Designing a minibinder against a Prosopis alba terpene synthase

A histidine stands in the middle of the binding site on terpene synthase 10-like from Prosopis alba, with hydrophobic side chains beside it and a cluster of aspartates further along. Our binder is a helical protein of 92 residues. All structures here are computed, and each outcome comes from comparing predicted interfaces, with nothing measured.

Target sequence: MVENFIETVGMAFQPQFGYFRRVVSKVHGMITIIDDIYDVHGSLEELILFTEVVNRWDINAMDELPDCMKISFLALNNFVNEVAFDFPKENGRNIIPHIKKVWADLCKSYLVEARWCKLP

Starting binder: MSEKELKKELKKSLRKIFLDIVKANPGFSPEEFLRILARLYQFFYGLAKQFEELGLEEAVEFLFEAAKSFRIYVKMVSGKDVDDVLEEIKKQ

Here is the predicted structure of the unmutated complex.
């Protein structure tokens, strides 16, 4: 039991430690950018649109975004695909929709704050 | 490597990542820095919950450990629990 657990965890997690560190670093960079968007950039109308683009993951609508938001959404899309591509494939599970949901929920949370800050 | 040793190594890796975050944000106000840490907690906790739904238990364990680490770092920086910090952000 203990020996089998150690071998299983070691095989599954050692590559994941390197992969995991890269994921955390990229998430930190993306959160820094998104925080700036909601804090400094854009009118409330633009932030609502950005949040909807992320929530629906609507690539066709991103051209309506200001350049900084379009670039940020493209970076999110690249992140999601990159993380999913590098994720161990033995499970056969599609993690992309689940990663997208976490980003969408995060952006929705930011929008709540932006509505409070921009209310008269 | 034992489960205890693996968790110890993960915590060391997360501490290094935290120090890299501190170095990368020299221009942030204390409030911005705290907000970024709280959002890192929120992201990894949310991702852990999503992967839990998929039954990816090994990844879930590491994601919750990351979330727990960021909760600790938020407490260290602010003296507040991360849930309280997130609630204060929403009320601003």
């Amino acid at each position: 039991m203990v020996e089998n657990f150690i071998e299983t965890v070691g095989m599954a997690f050692q590559p994941q430690f390197g992969y995991f560190r890269r994921v955390v670093s990229k998430v930190h960079g993306m959160i820094t950018i998104i925080d700036d968007i909601y804090d400094v950039h854009g009118s409330l109308e633009e932030l609502i649109l950005f949040t909807e683009v992320v929530n629906r993951w609507d690539i066709n609508a991103m051209d309506e975004l200001p350049d900084c938001m379009k670039i940020s959404f493209l970076a999110l899309n690249n992140f999601v695909n990159e993380v999913a591509f590098d994720f161990p494939k033995e499970n056969g599970r599609n993690i992309i929709p689940h990663i997208k949901k976490v980003w969408a929920d995060l952006c929705k949370s930011y929008l709540v704050e932006a509505r409070w800050c921009k209310l008269p | 490597m034992s489960e205890k040793e693996l968790k110890k190594e993960l915590k060391k890796s997360l501490r290094k990542i935290f120090l890299d975050i501190v170095k990368a944000n020299p221009g942030f106000s204390p409030e911005e820095f705290l907000r970024i840490l709280a959002r890192l907690y929120q992201f990894f906790y949310g991702l852990a919950k999503q992967f839990e739904e998929l039954g990816l238990e090994e990844a879930v364990e590491f994601l919750f450990e990351a979330a727990k680490s960021f909760r600790i770092y938020v407490k260290m920086v602010s003296g507040k629990d991360v849930d309280d910090v997130l609630e204060e952000i929403k009320k601003q």

Each trial mutates the template, meaning the best binder so far.

Trial 1 is R39→F + F51→L + F62→L. Binder R39 touches target I31, L106 and Y110, hydrogen-bonds to S109 and pairs with E113. Binder F51 meets target F87 and I95, and F62 meets target F17. The variant's predicted binding parallels the template's. F39 rests on target S109 and Y110, while binder R35 takes over the E113 salt bridge, perhaps compensating.

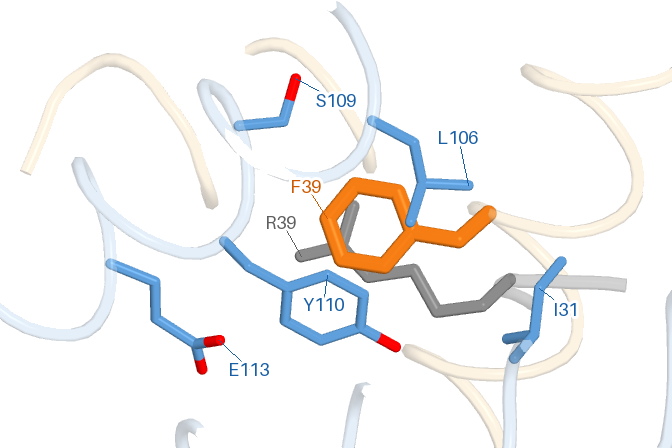
R39→F, old side chain gray and new orange, with target I31, L106, S109, Y110 and E113 in blue. These views use one predicted model apiece and draw its polar contacts as dashes; a bond that most other predictions lack is treated as absent in the text.

Trial 2 is R39→N + L40→F + F70→Y. Besides R39, this replaces L40, which lies against target V27, H28 and I31, and F70, against target V24. Introduced into the template, these mutations produce a large loss in predicted binding. No reliable pose emerges, so contacts cannot explain it.

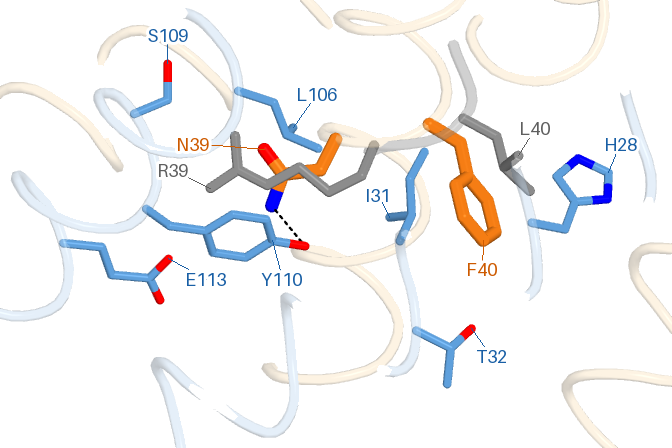
R39→N and L40→F, with target H28, I31, Y110 and E113.

Trial 3 is A24→S + R39→V + Q50→S. Binder A24 grazes target H28, R39 reaches target E113, and Q50 contacts target H98, K101 and V102. The modelled complex binds less tightly than the template's. V39 keeps only target I31 and L106, and S50 only target H98, suggesting that the shorter side chains lack reach.

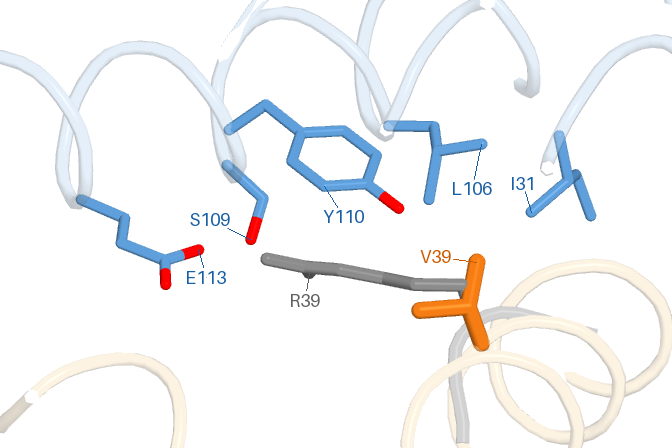
R39→V, with target I31, L106 and E113.

Trial 4 is E32→R, at a glutamate close to target D35 and D39. The predicted call: better. R32 forms salt bridges with target D35 and D36 and a hydrogen bond to the backbone of target T32. Repulsion has probably become attraction. This variant becomes the template.

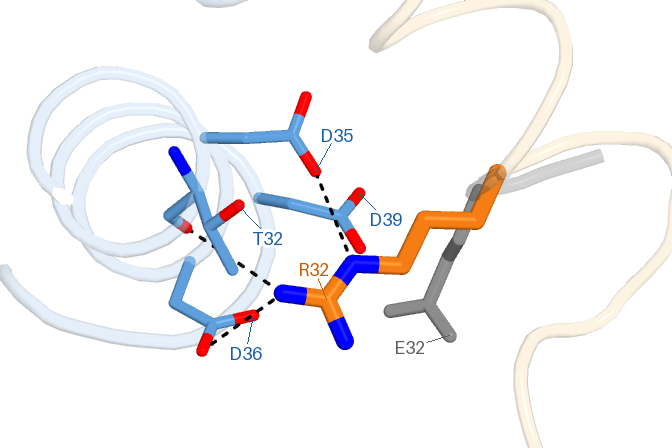
E32→R, with target T32, D35, D36 and D39.

Trial 5 is L6→F + R35→I + L40→A. Binder L6 skims target F17, R35 pairs with target D35, and L40 covers target V27, H28 and I31. The variant's predicted binding underperforms the template's. F6 settles against F17, but I35 and A40 hardly reach the target. The lost charge pairing and packing may both matter.

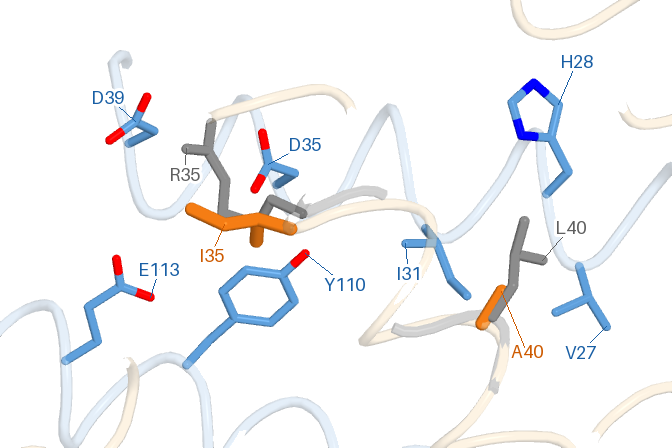
R35→I and L40→A, with target V27, H28, I31 and D35.

Trial 6 is I17→A, where the isoleucine touches target R21 and V24. In the template, it produces no net change in predicted binding. A17 still meets V24, so bulk here seems dispensable.

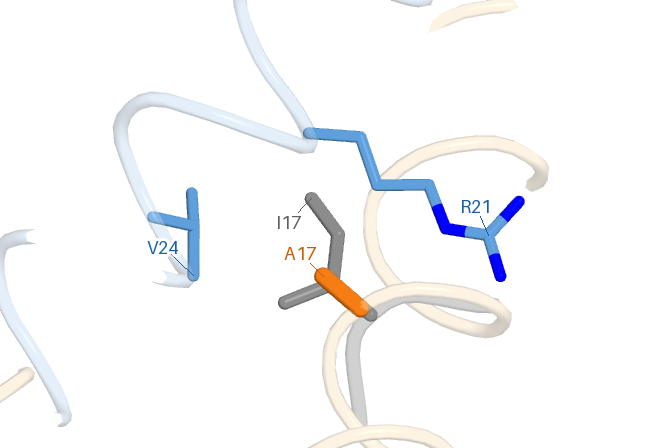
I17→A, with target R21 and V24.

Trial 7 is R39→W, replacing the arginine that spans target I31, L106, S109, Y110 and E113. The complex is predicted to bind less tightly than the template's. W39 hydrogen-bonds to Y110 but loses I31 and E113, and binder I36 and Q42 lose packing too. The large ring may crowd its neighbours.

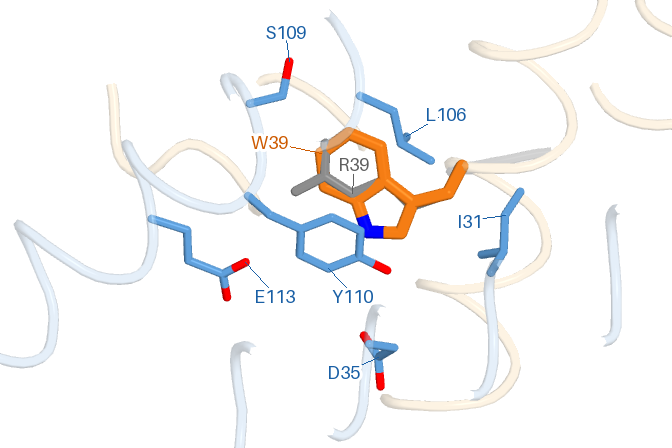
R39→W, with target I31, L106, Y110 and E113.

Trial 8 is E57→K, at a position with no lasting target contact. The computed call: no difference. K57 makes none either, which probably explains why this charge reversal goes unnoticed.

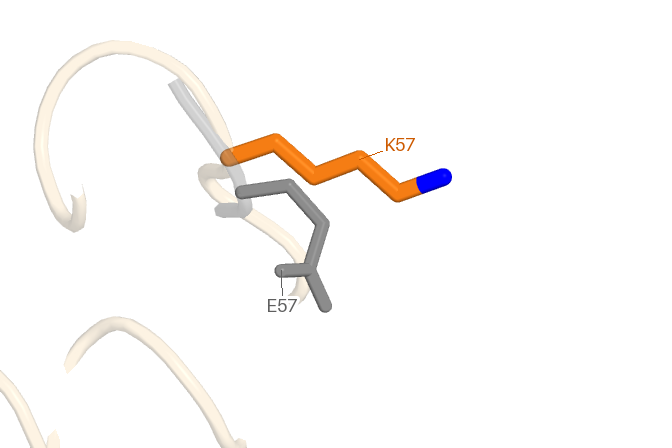
E57→K, with no target residue near enough to draw.

Trial 9 is L6→M + L40→H. Binder L6 brushes target F17, and L40 sits against target V27, H28 and I31. The variant's predicted binding outperforms the template's. M6 lies fully against F17, and H40 hydrogen-bonds to H28 while retaining I31. Either the flexible methionine or the new polar pairing could be responsible, and both are carried forward.

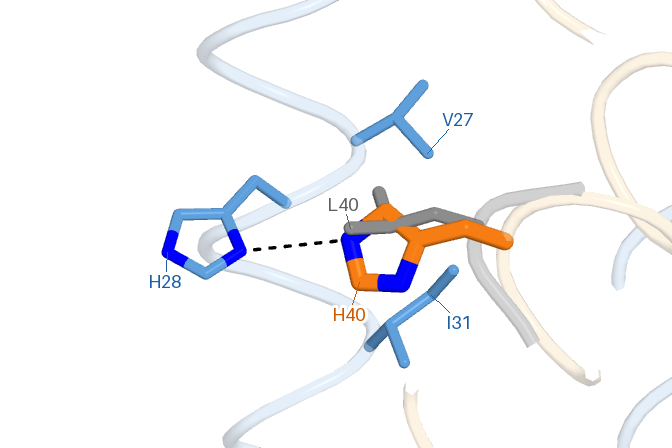
L40→H, with target V27, H28 and I31.

Trial 10 is R15→K, at an arginine without a consistent target partner. Placed in the template, it produces no net change in modelled binding. K15 preserves the charge and likewise stays unengaged.

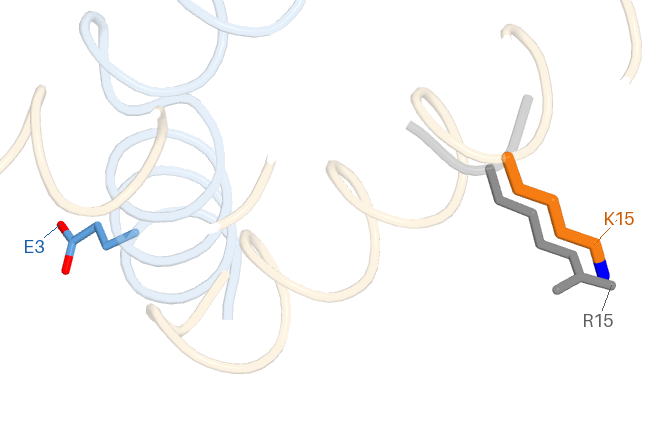
R15→K, with target E3.

Trial 11 is H40→Y + L47→F. Binder H40 contacts target H28 and I31, and L47 contacts target I99 and V102. The complex is expected to bind far less tightly than the template's. Yet both new residues keep those partners, the hydrogen bond survives, and F47 adds target V23. The contacts do not explain the loss, though crowding by larger rings is possible.

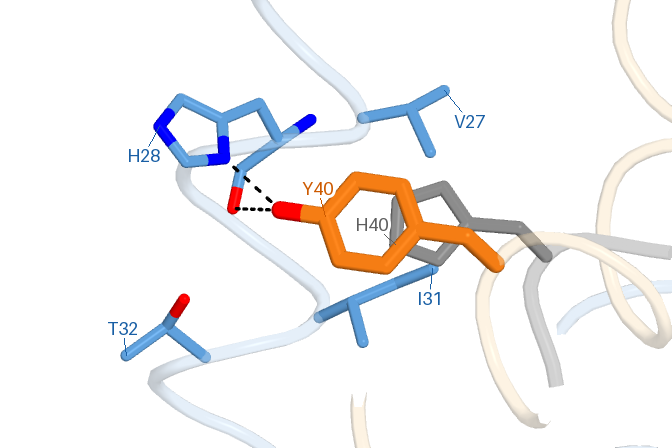
H40→Y, with target V27, H28, I31 and T32.

Trial 12 is R39→K + F44→L. Binder R39 now engages target L106, S109, Y110 and E113, while F44 covers target V24 and V27. The variant's computed binding matches the template's. K39 keeps the arginine's partners, salt bridge included. L44 only grazes V24, a loss perhaps offset by binder F51 reaching target F20.

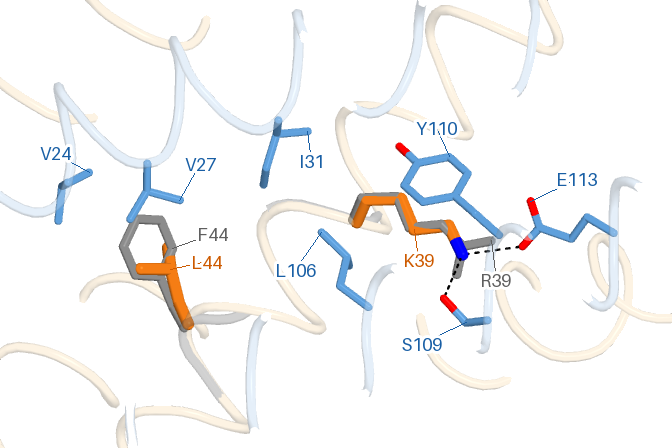
R39→K and F44→L, with target V24, V27, S109 and E113.

Trial 13 is M1→D + F43→I + L56→I. Binder M1 brushes target G10, F43 nestles among target V27, V102 and W103, and L56 meets target F87. Together these mutations produce a loss in predicted binding. D1 has no stable partner, while I43 adds target I31 and L106, and I56 adds target R93. More contacts need not mean a better fit. The flat ring may suit position 43, although no variant isolates it.

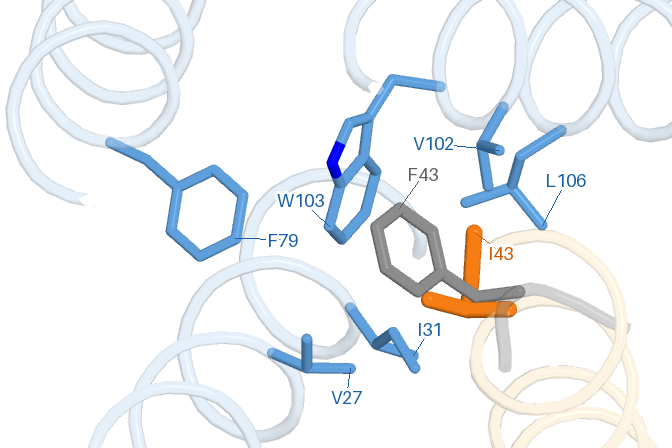
F43→I, with target V27, I31, V102, W103 and L106.

Trial 14 is I21→F + I36→L + R39→E. Binder I21 touches target H28, I36 touches target D35, and R39 pairs with target E113. The modelled complex binds far less tightly than the template's, and its pose is uncertain. Repulsion between E39 and target E113 is plausible, but the other mutations may contribute.

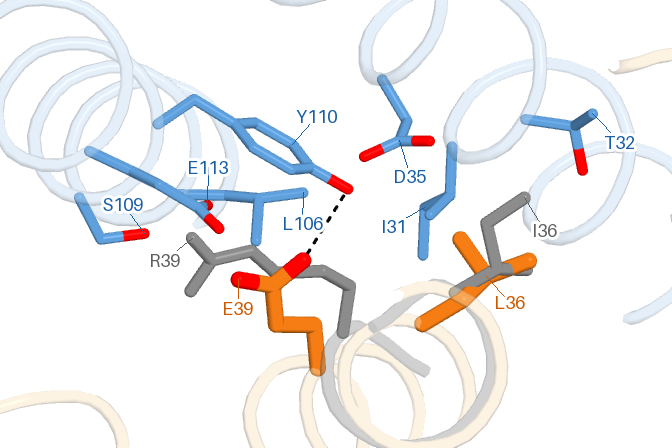
R39→E and I36→L, with target I31, D35, Y110 and E113.

Trial 15 is I89→H, where the isoleucine leans on target E113. The predicted call: no difference. H89 makes the same contact, suggesting a tolerant position.

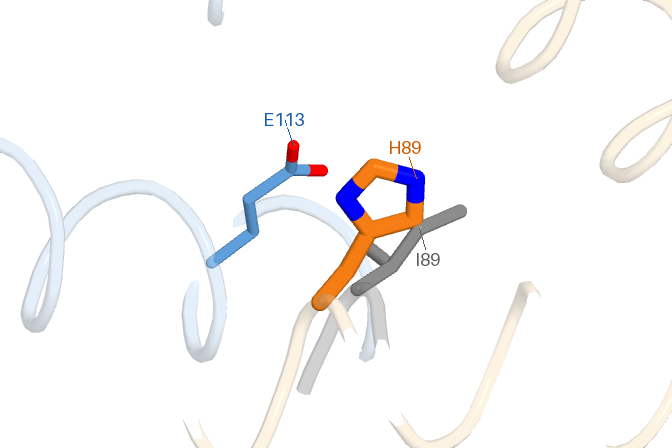
I89→H, with target E113.

Trial 16 is L10→K + K16→Y. Binder L10 lightly touches target F17 and V24, while K16 has no regular partner. The variant's predicted binding falls below the template's. The pose shifts: K10 just reaches target A12, Y16 stays free, and binder L14 and I17 leave target V24. A charge beside this hydrophobic patch may displace the first helix.

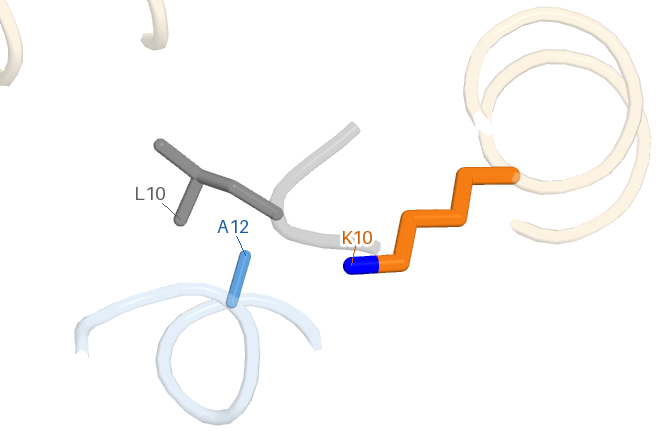
L10→K, with the old binder overlaid on the new pose beside target A12.

Trial 17 is S13→E + R39→Y + E58→V. Binder S13 skims target R21, R39 contacts target L106, S109, Y110 and E113, and E58 hydrogen-bonds to target Q16. Introduced into the template, these mutations produce a gain in predicted binding, and all are kept. E13 forms a salt bridge with target R21, Y39 lies on target L106, S109 and Y110, and V58 meets target F13 and Q16. Charge pairing and packing may both help, but their shares cannot be separated.

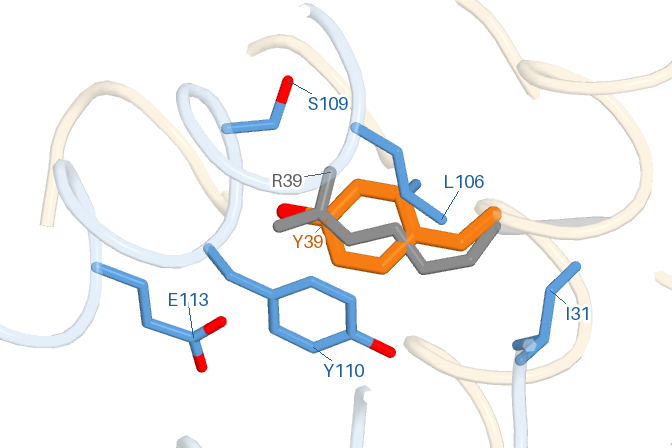
R39→Y, with target L106, S109, Y110 and E113.

This variant is the best overall, predicted to bind far better than the start and with a confidently modelled interface. It carries L6→M + S13→E + E32→R + R39→Y + L40→H + E58→V.

Final binder: MSEKEMKKELKKELRKIFLDIVKANPGFSPERFLRILAYHYQFFYGLAKQFEELGLEVAVEFLFEAAKSFRIYVKMVSGKDVDDVLEEIKKQ

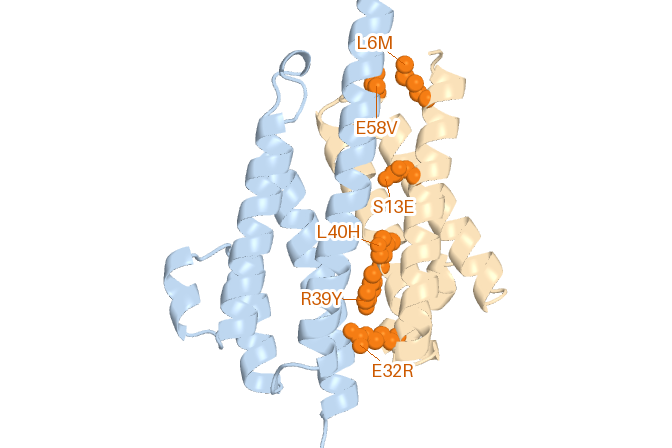
The final complex, target pale blue and binder pale orange, with side chains changed from the start as orange spheres.

What does this target want? The predictions favor complementary charges around a hydrophobic centre. Binder arginines at 32 and 35 face target D35, D36, D39 and E113, and R32 is the only gain shown in isolation. Glutamate at binder 13 answers target R21. Between these, binder F43 and L47 cover target V27, I99, V102 and W103, while nonpolar residues at binder 6, 10 and 58 meet the stretch from target F13 to V24.

At binder 40, the favored designs place histidine against target H28. Position 39 accommodates a long positive side chain or a single aromatic ring. The predictions argue against glutamate at 32 and tryptophan at 39. With less certainty, because the mutations came in groups, they also disfavor short or acidic residues at 39, alanine or larger rings at 40, isoleucine at 35 or 43, phenylalanine at 47 and lysine at 10.